Mutating a minibinder against a DUF3870 domain-containing protein

The target, a DUF3870 domain-containing protein from Actinomycetes: MSREVLVVGYAKLPQETAARALYGTLAVGAIVQVGEHTVVDAWTTLATPQTNAWVSTRLIGTNLLTAPDAFIDEIQTNYWGGARAAICQAFRDMVRRYHDNLESERTAQPR

The starting design, a 70-residue minibinder: SRRLSPRAQFILEAAAYQLAVLRNGNGGDVSDDEAEAALRSMFSDADLEEFSRETGLSIRELARLFRAAS

Predicted structure:
């Protein structure tokens, strides 16, 4: 399957000032090959390029249909930072959105 | 002109979401400065510069469009 989609999930980051609370939204995005349900490219809005790369690299290759928990397990085991819960939440939001859109296509109604 | 890169597409989607969240949190009244600050706090300067180069618009111009459109 050569068809690719962009899917993005969101969560709130835990360490926000009152003046910047809404800027603390974490986004996790992926390009997914729909036939195989695998992440082929990924990005996050984590603050530093190094942390962004560390997380996004581990997203690549994840199967959002058959094995999404592999990424969650990696983060819960090896990401020892304050954004751990937010990363997992944003990823789960991305997976949910991916599944909802796949299901919507299978049952597509006339526009 | 040409199709946006996947990174630019991600930035566009995430920016629109963040500005919608900002607008909702402020009762719909978001200044251009607040919108631009939100985008700059979310993405690196290098990513925003490349995004602007690909779209042909400054980040402030894009923030104005998202603020008005959302």
């Amino acid at each position: 399957m050569s068809r690719e989609v962009l899917v993005v999930g969101y969560a709130k980051l835990p360490q926000e000032t009152a003046a910047r609370a809404l800027y603390g939204t974490l986004a996790v995005g992926a390009i997914v090959q729909v036939g195989e349900h695998t992440v082929v490219d990924a990005w996050t809005t984590l603050a530093t390029p190094q942390t962004n790369a560390w997380v996004s690299t581990r997203l690549i290759g994840t199967n959002l249909l058959t094995a999404p928990d592999a990424f969650i397990d990696e983060i819960q085991t090896n990401y020892w930072g304050g954004a751990r819960a937010a990363i997992c939440q944003a990823f789960r939001d991305m997976v949910r959105r991916y599944h909802d859109n796949l299901e919507s296509e299978r049952t597509a109604q006339p526009r | 002109s040409r199709r946006l890169s996947p990174r630019a597409q991600f930035i566009l989607e995430a920016a629109a979401y963040q500005l919608a969240v900002l607008r909702n949190g402020n009762g719909g009244d978001v200044s251009d400065d607040e919108a631009e600050a939100a985008l700059r706090s979310m993405f690196s300067d290098a990513d925003l510069e490349e995004f602007s180069r690909e779209t042909g618009l400054s980040i402030r111009e894009l923030a104005r469009l998202f603020r008005a459109a959302s």

The site lies mostly on the target's strands. The binder's first helix lays P6 against target I31 and W43, R7 against W43, and F10 across V8, A27, G29, W43, T44 and T45. Further along, binder E13 and Y17 meet target Y10, and Q18 hydrogen bonds to target Y23 and T25. The second helix and the loop after it reach target Y23 and T45.

All structures and binding effects here are computed, not measured. Each trial mutates the reference, meaning the best design so far, and mutated positions always belong to the binder.

Trial 1 combines F to K at position 10 with A to L at position 38, which makes predicted binding much weaker. The variant has no reliable pose. Lysine puts a charge where F10 covers a largely nonpolar patch, a plausible cost, but leucine also adds bulk beside target Y23, and the effects cannot be separated.

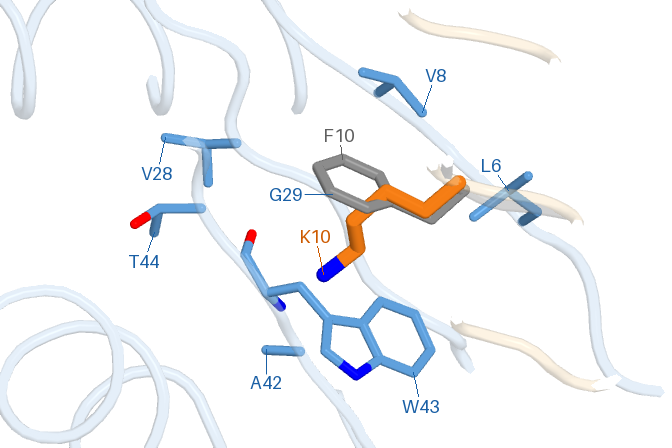
F to K at position 10, laid onto the reference pose near target V8, G29 and W43, with the old side chain gray, the new one orange and target residues blue. The close-ups each come from a single predicted structure, whose polar contacts are dashed; the text follows the consensus of the predictions, so the two can differ.

If you change M to F at position 42, as in trial 2, predicted binding goes down. M42, in the second helix, rests on target T45. The variant cannot be placed with confidence, but a rigid ring may fit poorly where a flexible chain lies.

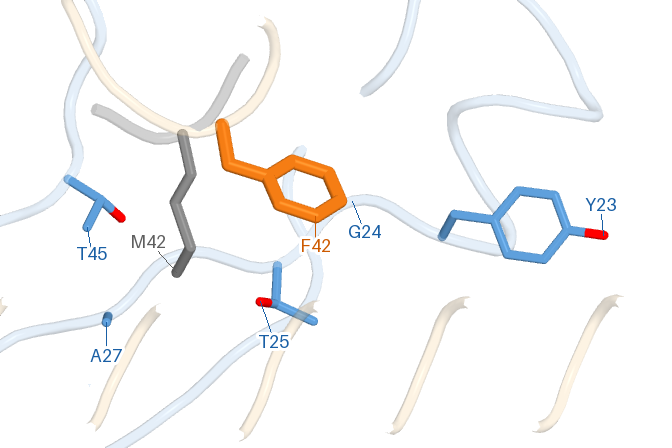
M to F at position 42, with target T25, A27 and T45.

In trial 3, the binder bearing P to I at position 6 is predicted to engage the target far less tightly than the reference does. Proline's compact ring sits against target I31 and W43. Isoleucine is also nonpolar, yet yields no dependable pose, so its branched shape may be the difficulty.

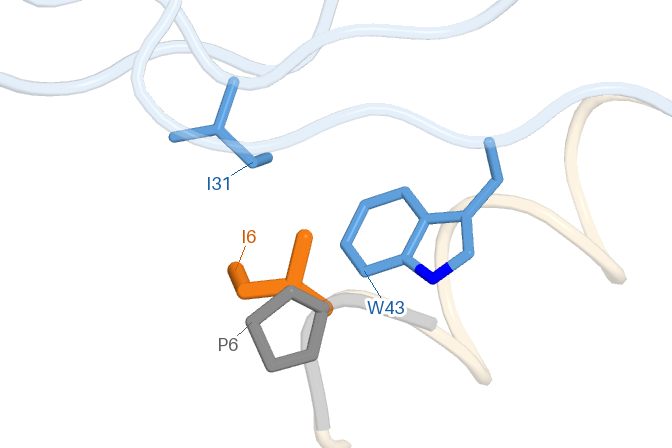
P to I at position 6, with target I31 and W43.

Trial 4 looks at Y to L at position 17 with A to V at position 38. The predicted call is greatly reduced binding, and the pose is uncertain. Leucine gives up the aromatic ring that lies against target Y10 and T25, while valine adds a branch beside Y23. Either could be responsible.

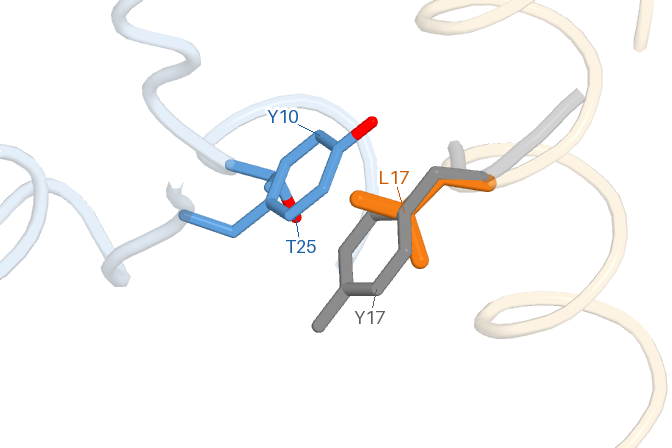
Y to L at position 17, laid onto the reference pose near target Y10 and T25.

Trial 5 changes S to A at position 41, and the predicted effect is to strengthen binding. Both residues touch target Y23 from the second helix. Alanine stays small, sheds a hydroxyl and favors helix formation, which may make it a better seat for the tyrosine ring. This variant becomes the reference.

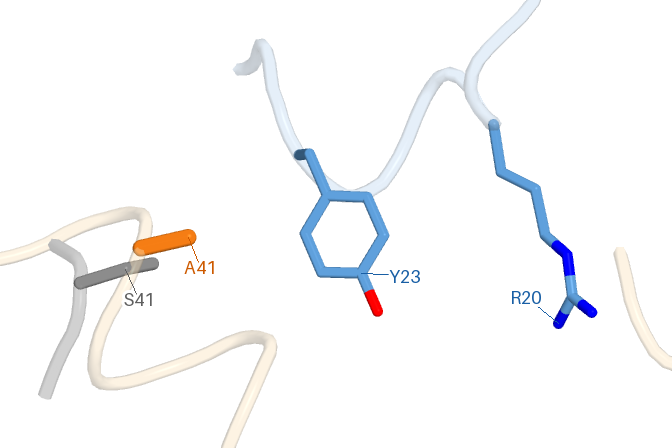
S to A at position 41, with target R20 and Y23.

Trial 6 pairs Q to R at position 18 with M to L at position 42, making predicted binding much weaker. In the current reference, Q18 hydrogen bonds to target T25 and the backbone of target L22, while M42 lies on T25 and T45. A longer, charged residue or a branched one could disturb this shared area, but no trustworthy pose shows how.

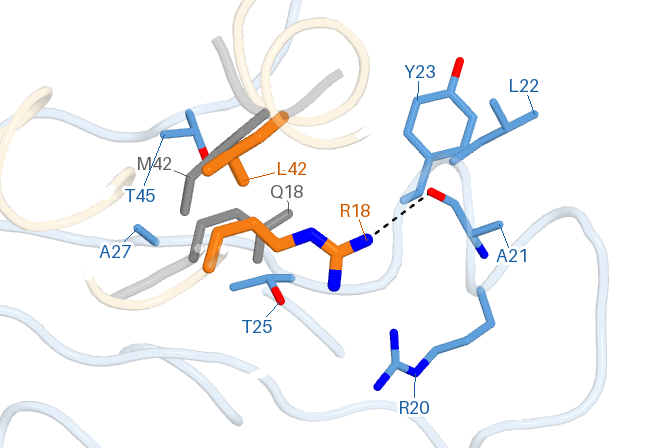
Q to R at position 18 and M to L at position 42, with target L22, Y23, T25 and T45.

If you make L to V at position 22 and G to E at position 25, as in trial 7, predicted binding goes up. Binder position 22 loses its contact with the target's L22, and position 25 has no lasting contact before or after. Binder Q18, however, gains a hydrogen bond to the backbone of target Y23. Replacing glycine may steady the first helix, though neither mutation is tested alone. Both carry forward.

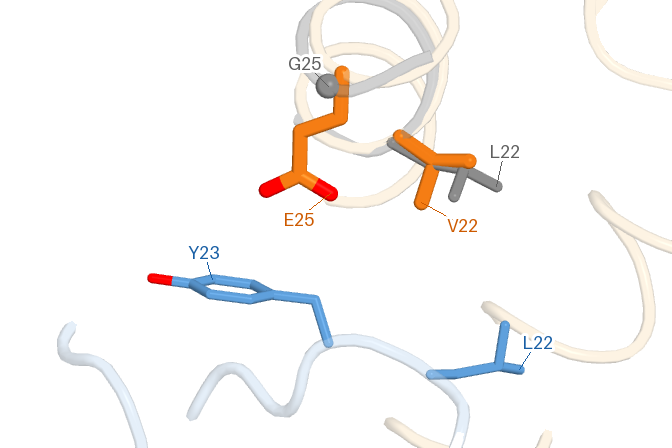
L to V at position 22 and G to E at position 25, with target L22 and Y23.

In trial 8, the binder bearing A to M at position 38 and S to I at position 44 is predicted to engage the target far less tightly than the reference. M38 reaches target Y23, which A38 does not consistently touch in this reference, and loop position 44 trades target A47 for P49. Binder Q18 also settles against Y23, but M42 loses target T25. The larger side chains may be nudging the binder out of its fit.

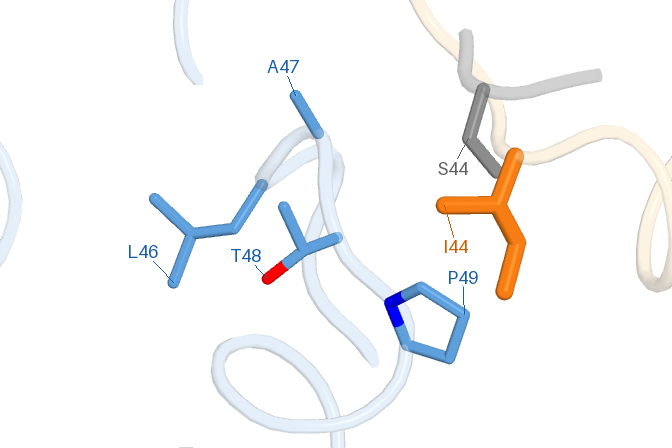
S to I at position 44, with target A47 and P49.

Trial 9 examines F to L at position 10 alone. The predicted call is greatly reduced binding, with no reliable pose. Leucine keeps the nonpolar character, so the patch around target V8, G29 and W43 seems to need the ring's breadth and flatness too. Glycine has no side chain, leaving room for a ring to lie close to the strand.

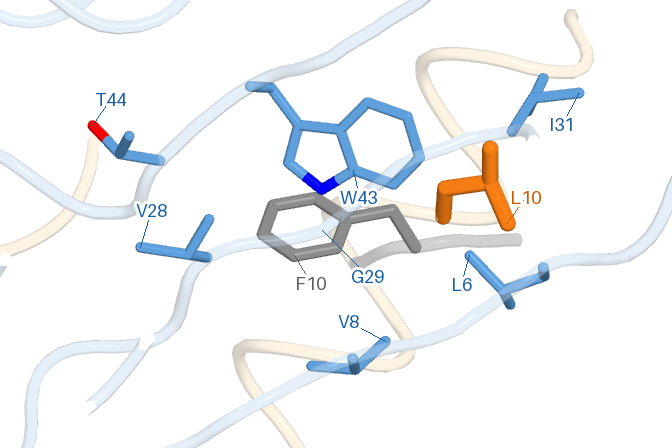
F to L at position 10, with target V8, G29 and W43.

Trial 10 changes M to I at position 42, and the predicted effect is to weaken binding sharply. Methionine by now spans target Y10, T25 and T45, whereas isoleucine keeps only T45. A new contact between binder V21 and target T25 does not compensate. Together with the phenylalanine result, this suggests a need for a long, slender, flexible side chain.

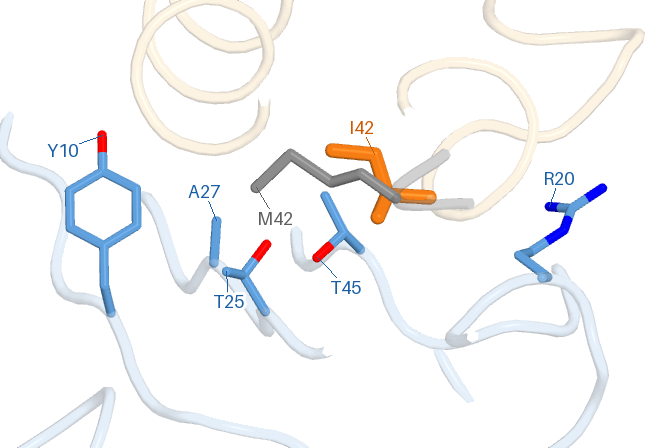
M to I at position 42, with target Y10, T25 and T45.

Trial 11 combines E to F at position 25 with S to W at position 44, which makes predicted binding weaker. F25 gains a contact with target L22, and W44 extends beyond target A47 to T48, P49 and N52. Binder Q18 shifts its backbone hydrogen bond from target Y23 to L22. The added contacts do not explain the decline, and they show that touching more of the target need not improve a design.

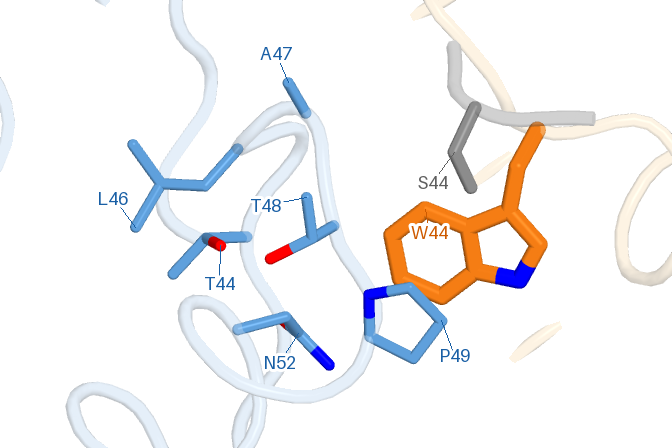
S to W at position 44, with target A47, T48, P49 and N52.

If you make F to I at position 10 and Y to W at position 17, as in trial 12, predicted binding goes down steeply. The pose is unresolved. Losing the ring at position 10 could suffice, judging by trial 9, so little can be concluded about tryptophan against target Y10 and T25.

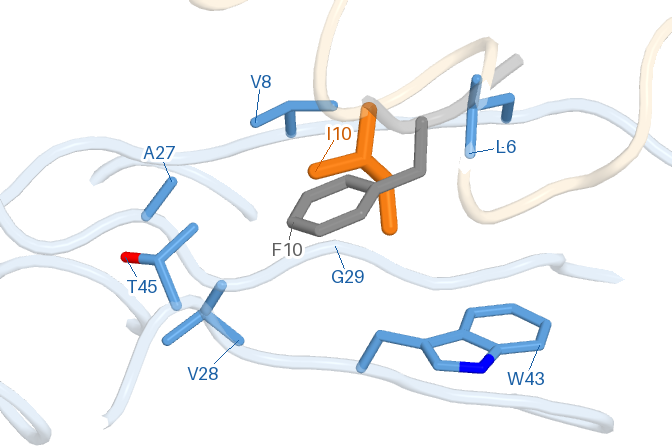
F to I at position 10, with target V8, A27, G29 and W43.

In trial 13, the binder bearing P to R at position 6 and F to L at position 66 is predicted to engage the target more tightly than the reference. Arginine keeps proline's contacts with target I31 and W43, lies against D41, and forms salt bridges with E4 and D41. Unlike isoleucine, it offers an unbranched stem and a positive tip for these acidic neighbors. Binder E13 loses a hydrogen bond to target Y10. The salt bridges are a likely source of the gain, but position 66, in the fourth helix and without steady target contact, could contribute indirectly. Both mutations join the reference.

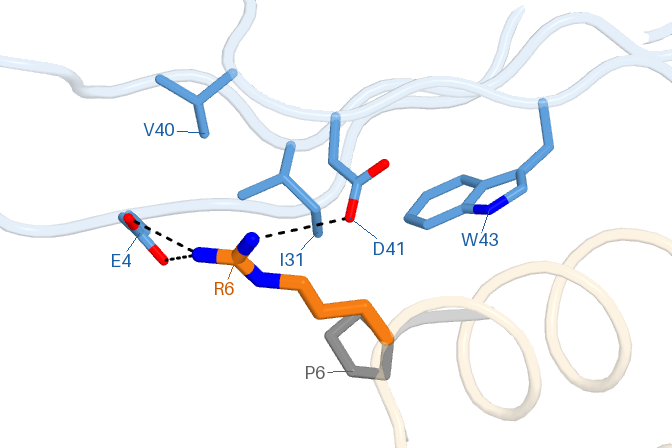
P to R at position 6, with target E4, I31, D41 and W43.

Trial 14 looks at Q to R at position 18 by itself. The predicted call is greatly reduced binding. Arginine keeps the hydrogen bond to target T25, lies against Y23 and bonds to its backbone, while binder E13 regains its bond to target Y10. These contacts do not account for the loss. One possibility is that confining a charge here costs more than the bonds repay.

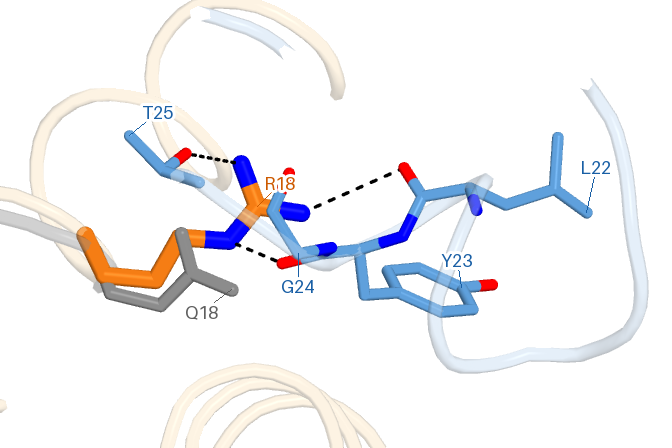
Q to R at position 18, with target Y23 and T25.

Trial 15 changes V to E at position 21, and the predicted effect is to leave binding about as it is. Neither side chain keeps a contact with the target, which may explain why this first-helix position tolerates a charge. The reference retains valine.

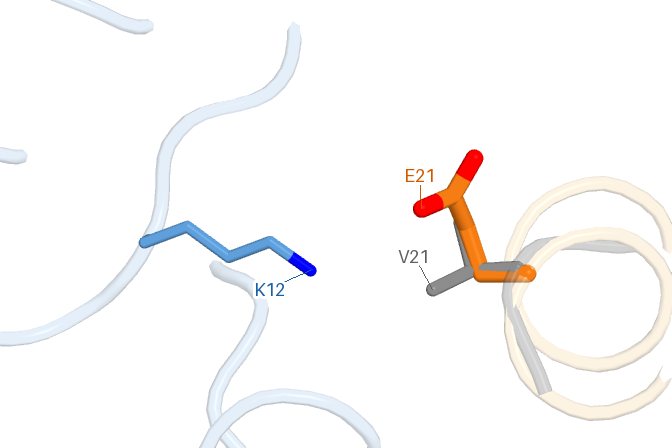
V to E at position 21, with target K12.

Trial 16 pairs A to I at position 41 with F to E at position 43, making predicted binding much weaker. No dependable pose emerges. Isoleucine may crowd target Y23, and glutamate replaces the loop's aromatic contact with target T45 by a charge. The trial cannot divide the cost between them.

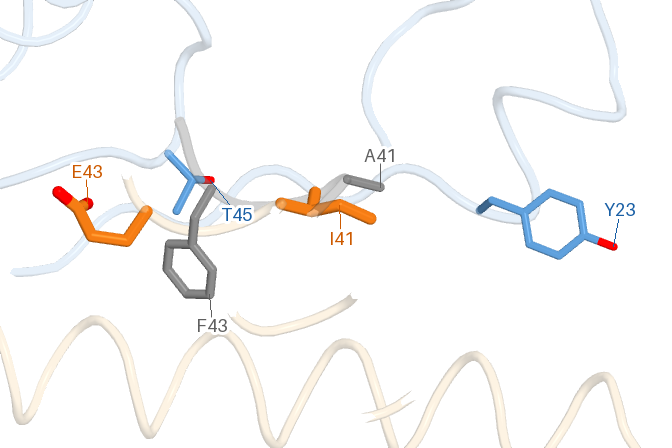
A to I at position 41 and F to E at position 43, with target Y23 and T45.

If you change N to Q at position 26, as in trial 17, predicted binding stays roughly put. The mutation lengthens an amide side chain in the first helix, and neither version holds onto the target. Asparagine remains in the reference.

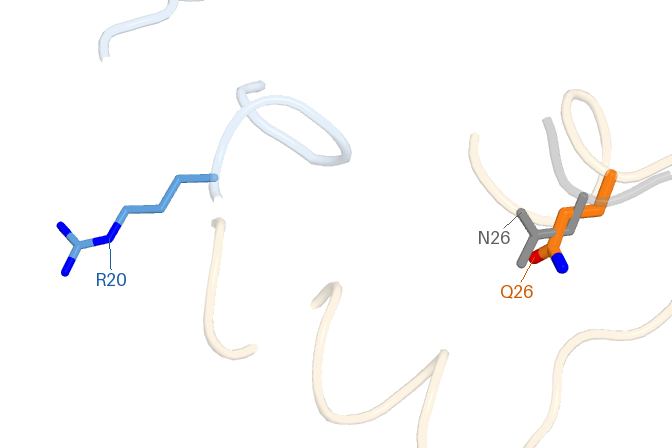
N to Q at position 26, with target R20.

In trial 18, the binder bearing R to F at position 7 is predicted to engage the target more tightly than the reference. Both side chains lie against target W43. Phenylalanine probably offers the tryptophan a more rigid, nonpolar partner, so the contact improves in quality without reaching any new residue. This mutation is kept.

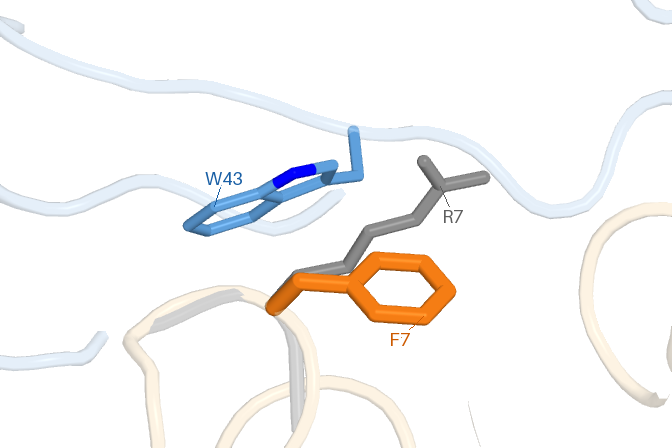
R to F at position 7, with target W43.

That variant is the best overall, with a confidently modelled interface and much stronger predicted binding than the start. It carries R6, F7, V22, E25, A41 and L66.

Its sequence is: SRRLSRFAQFILEAAAYQLAVVRNENGGDVSDDEAEAALRAMFSDADLEEFSRETGLSIRELARLLRAAS

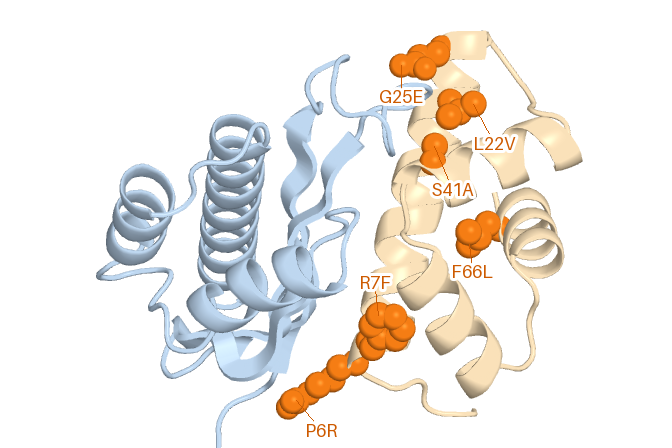
The whole final complex, with the target pale blue, the binder pale orange and side chains that differ from the start as orange spheres.

The predictions favor a binder that covers the target's strands with aromatic rings: F10 over V8, A27, G29 and W43, and F7 against W43. Beside them, they favor a long, positive residue at position 6 that reaches target E4 and D41, although arginine is tested only alongside L66. Around target T25, they favor neutral glutamine at position 18 for hydrogen bonding and flexible methionine at position 42 for reaching Y10 and T45. Target Y23 appears to suit small nonpolar neighbors, with A38, A41 and V22 all touching it in the final model. Binder Y17 and F43 are worth retaining, though the evidence comes only from paired mutations.

The predictions argue against losing the ring at position 10, isoleucine at position 6, arginine at position 18, and branched or aromatic residues at position 42. Extra bulk at positions 38, 41 and 44 also fares poorly, always in combination with another mutation. Positions 21 and 26 tolerate the changes tried, with no predicted gain.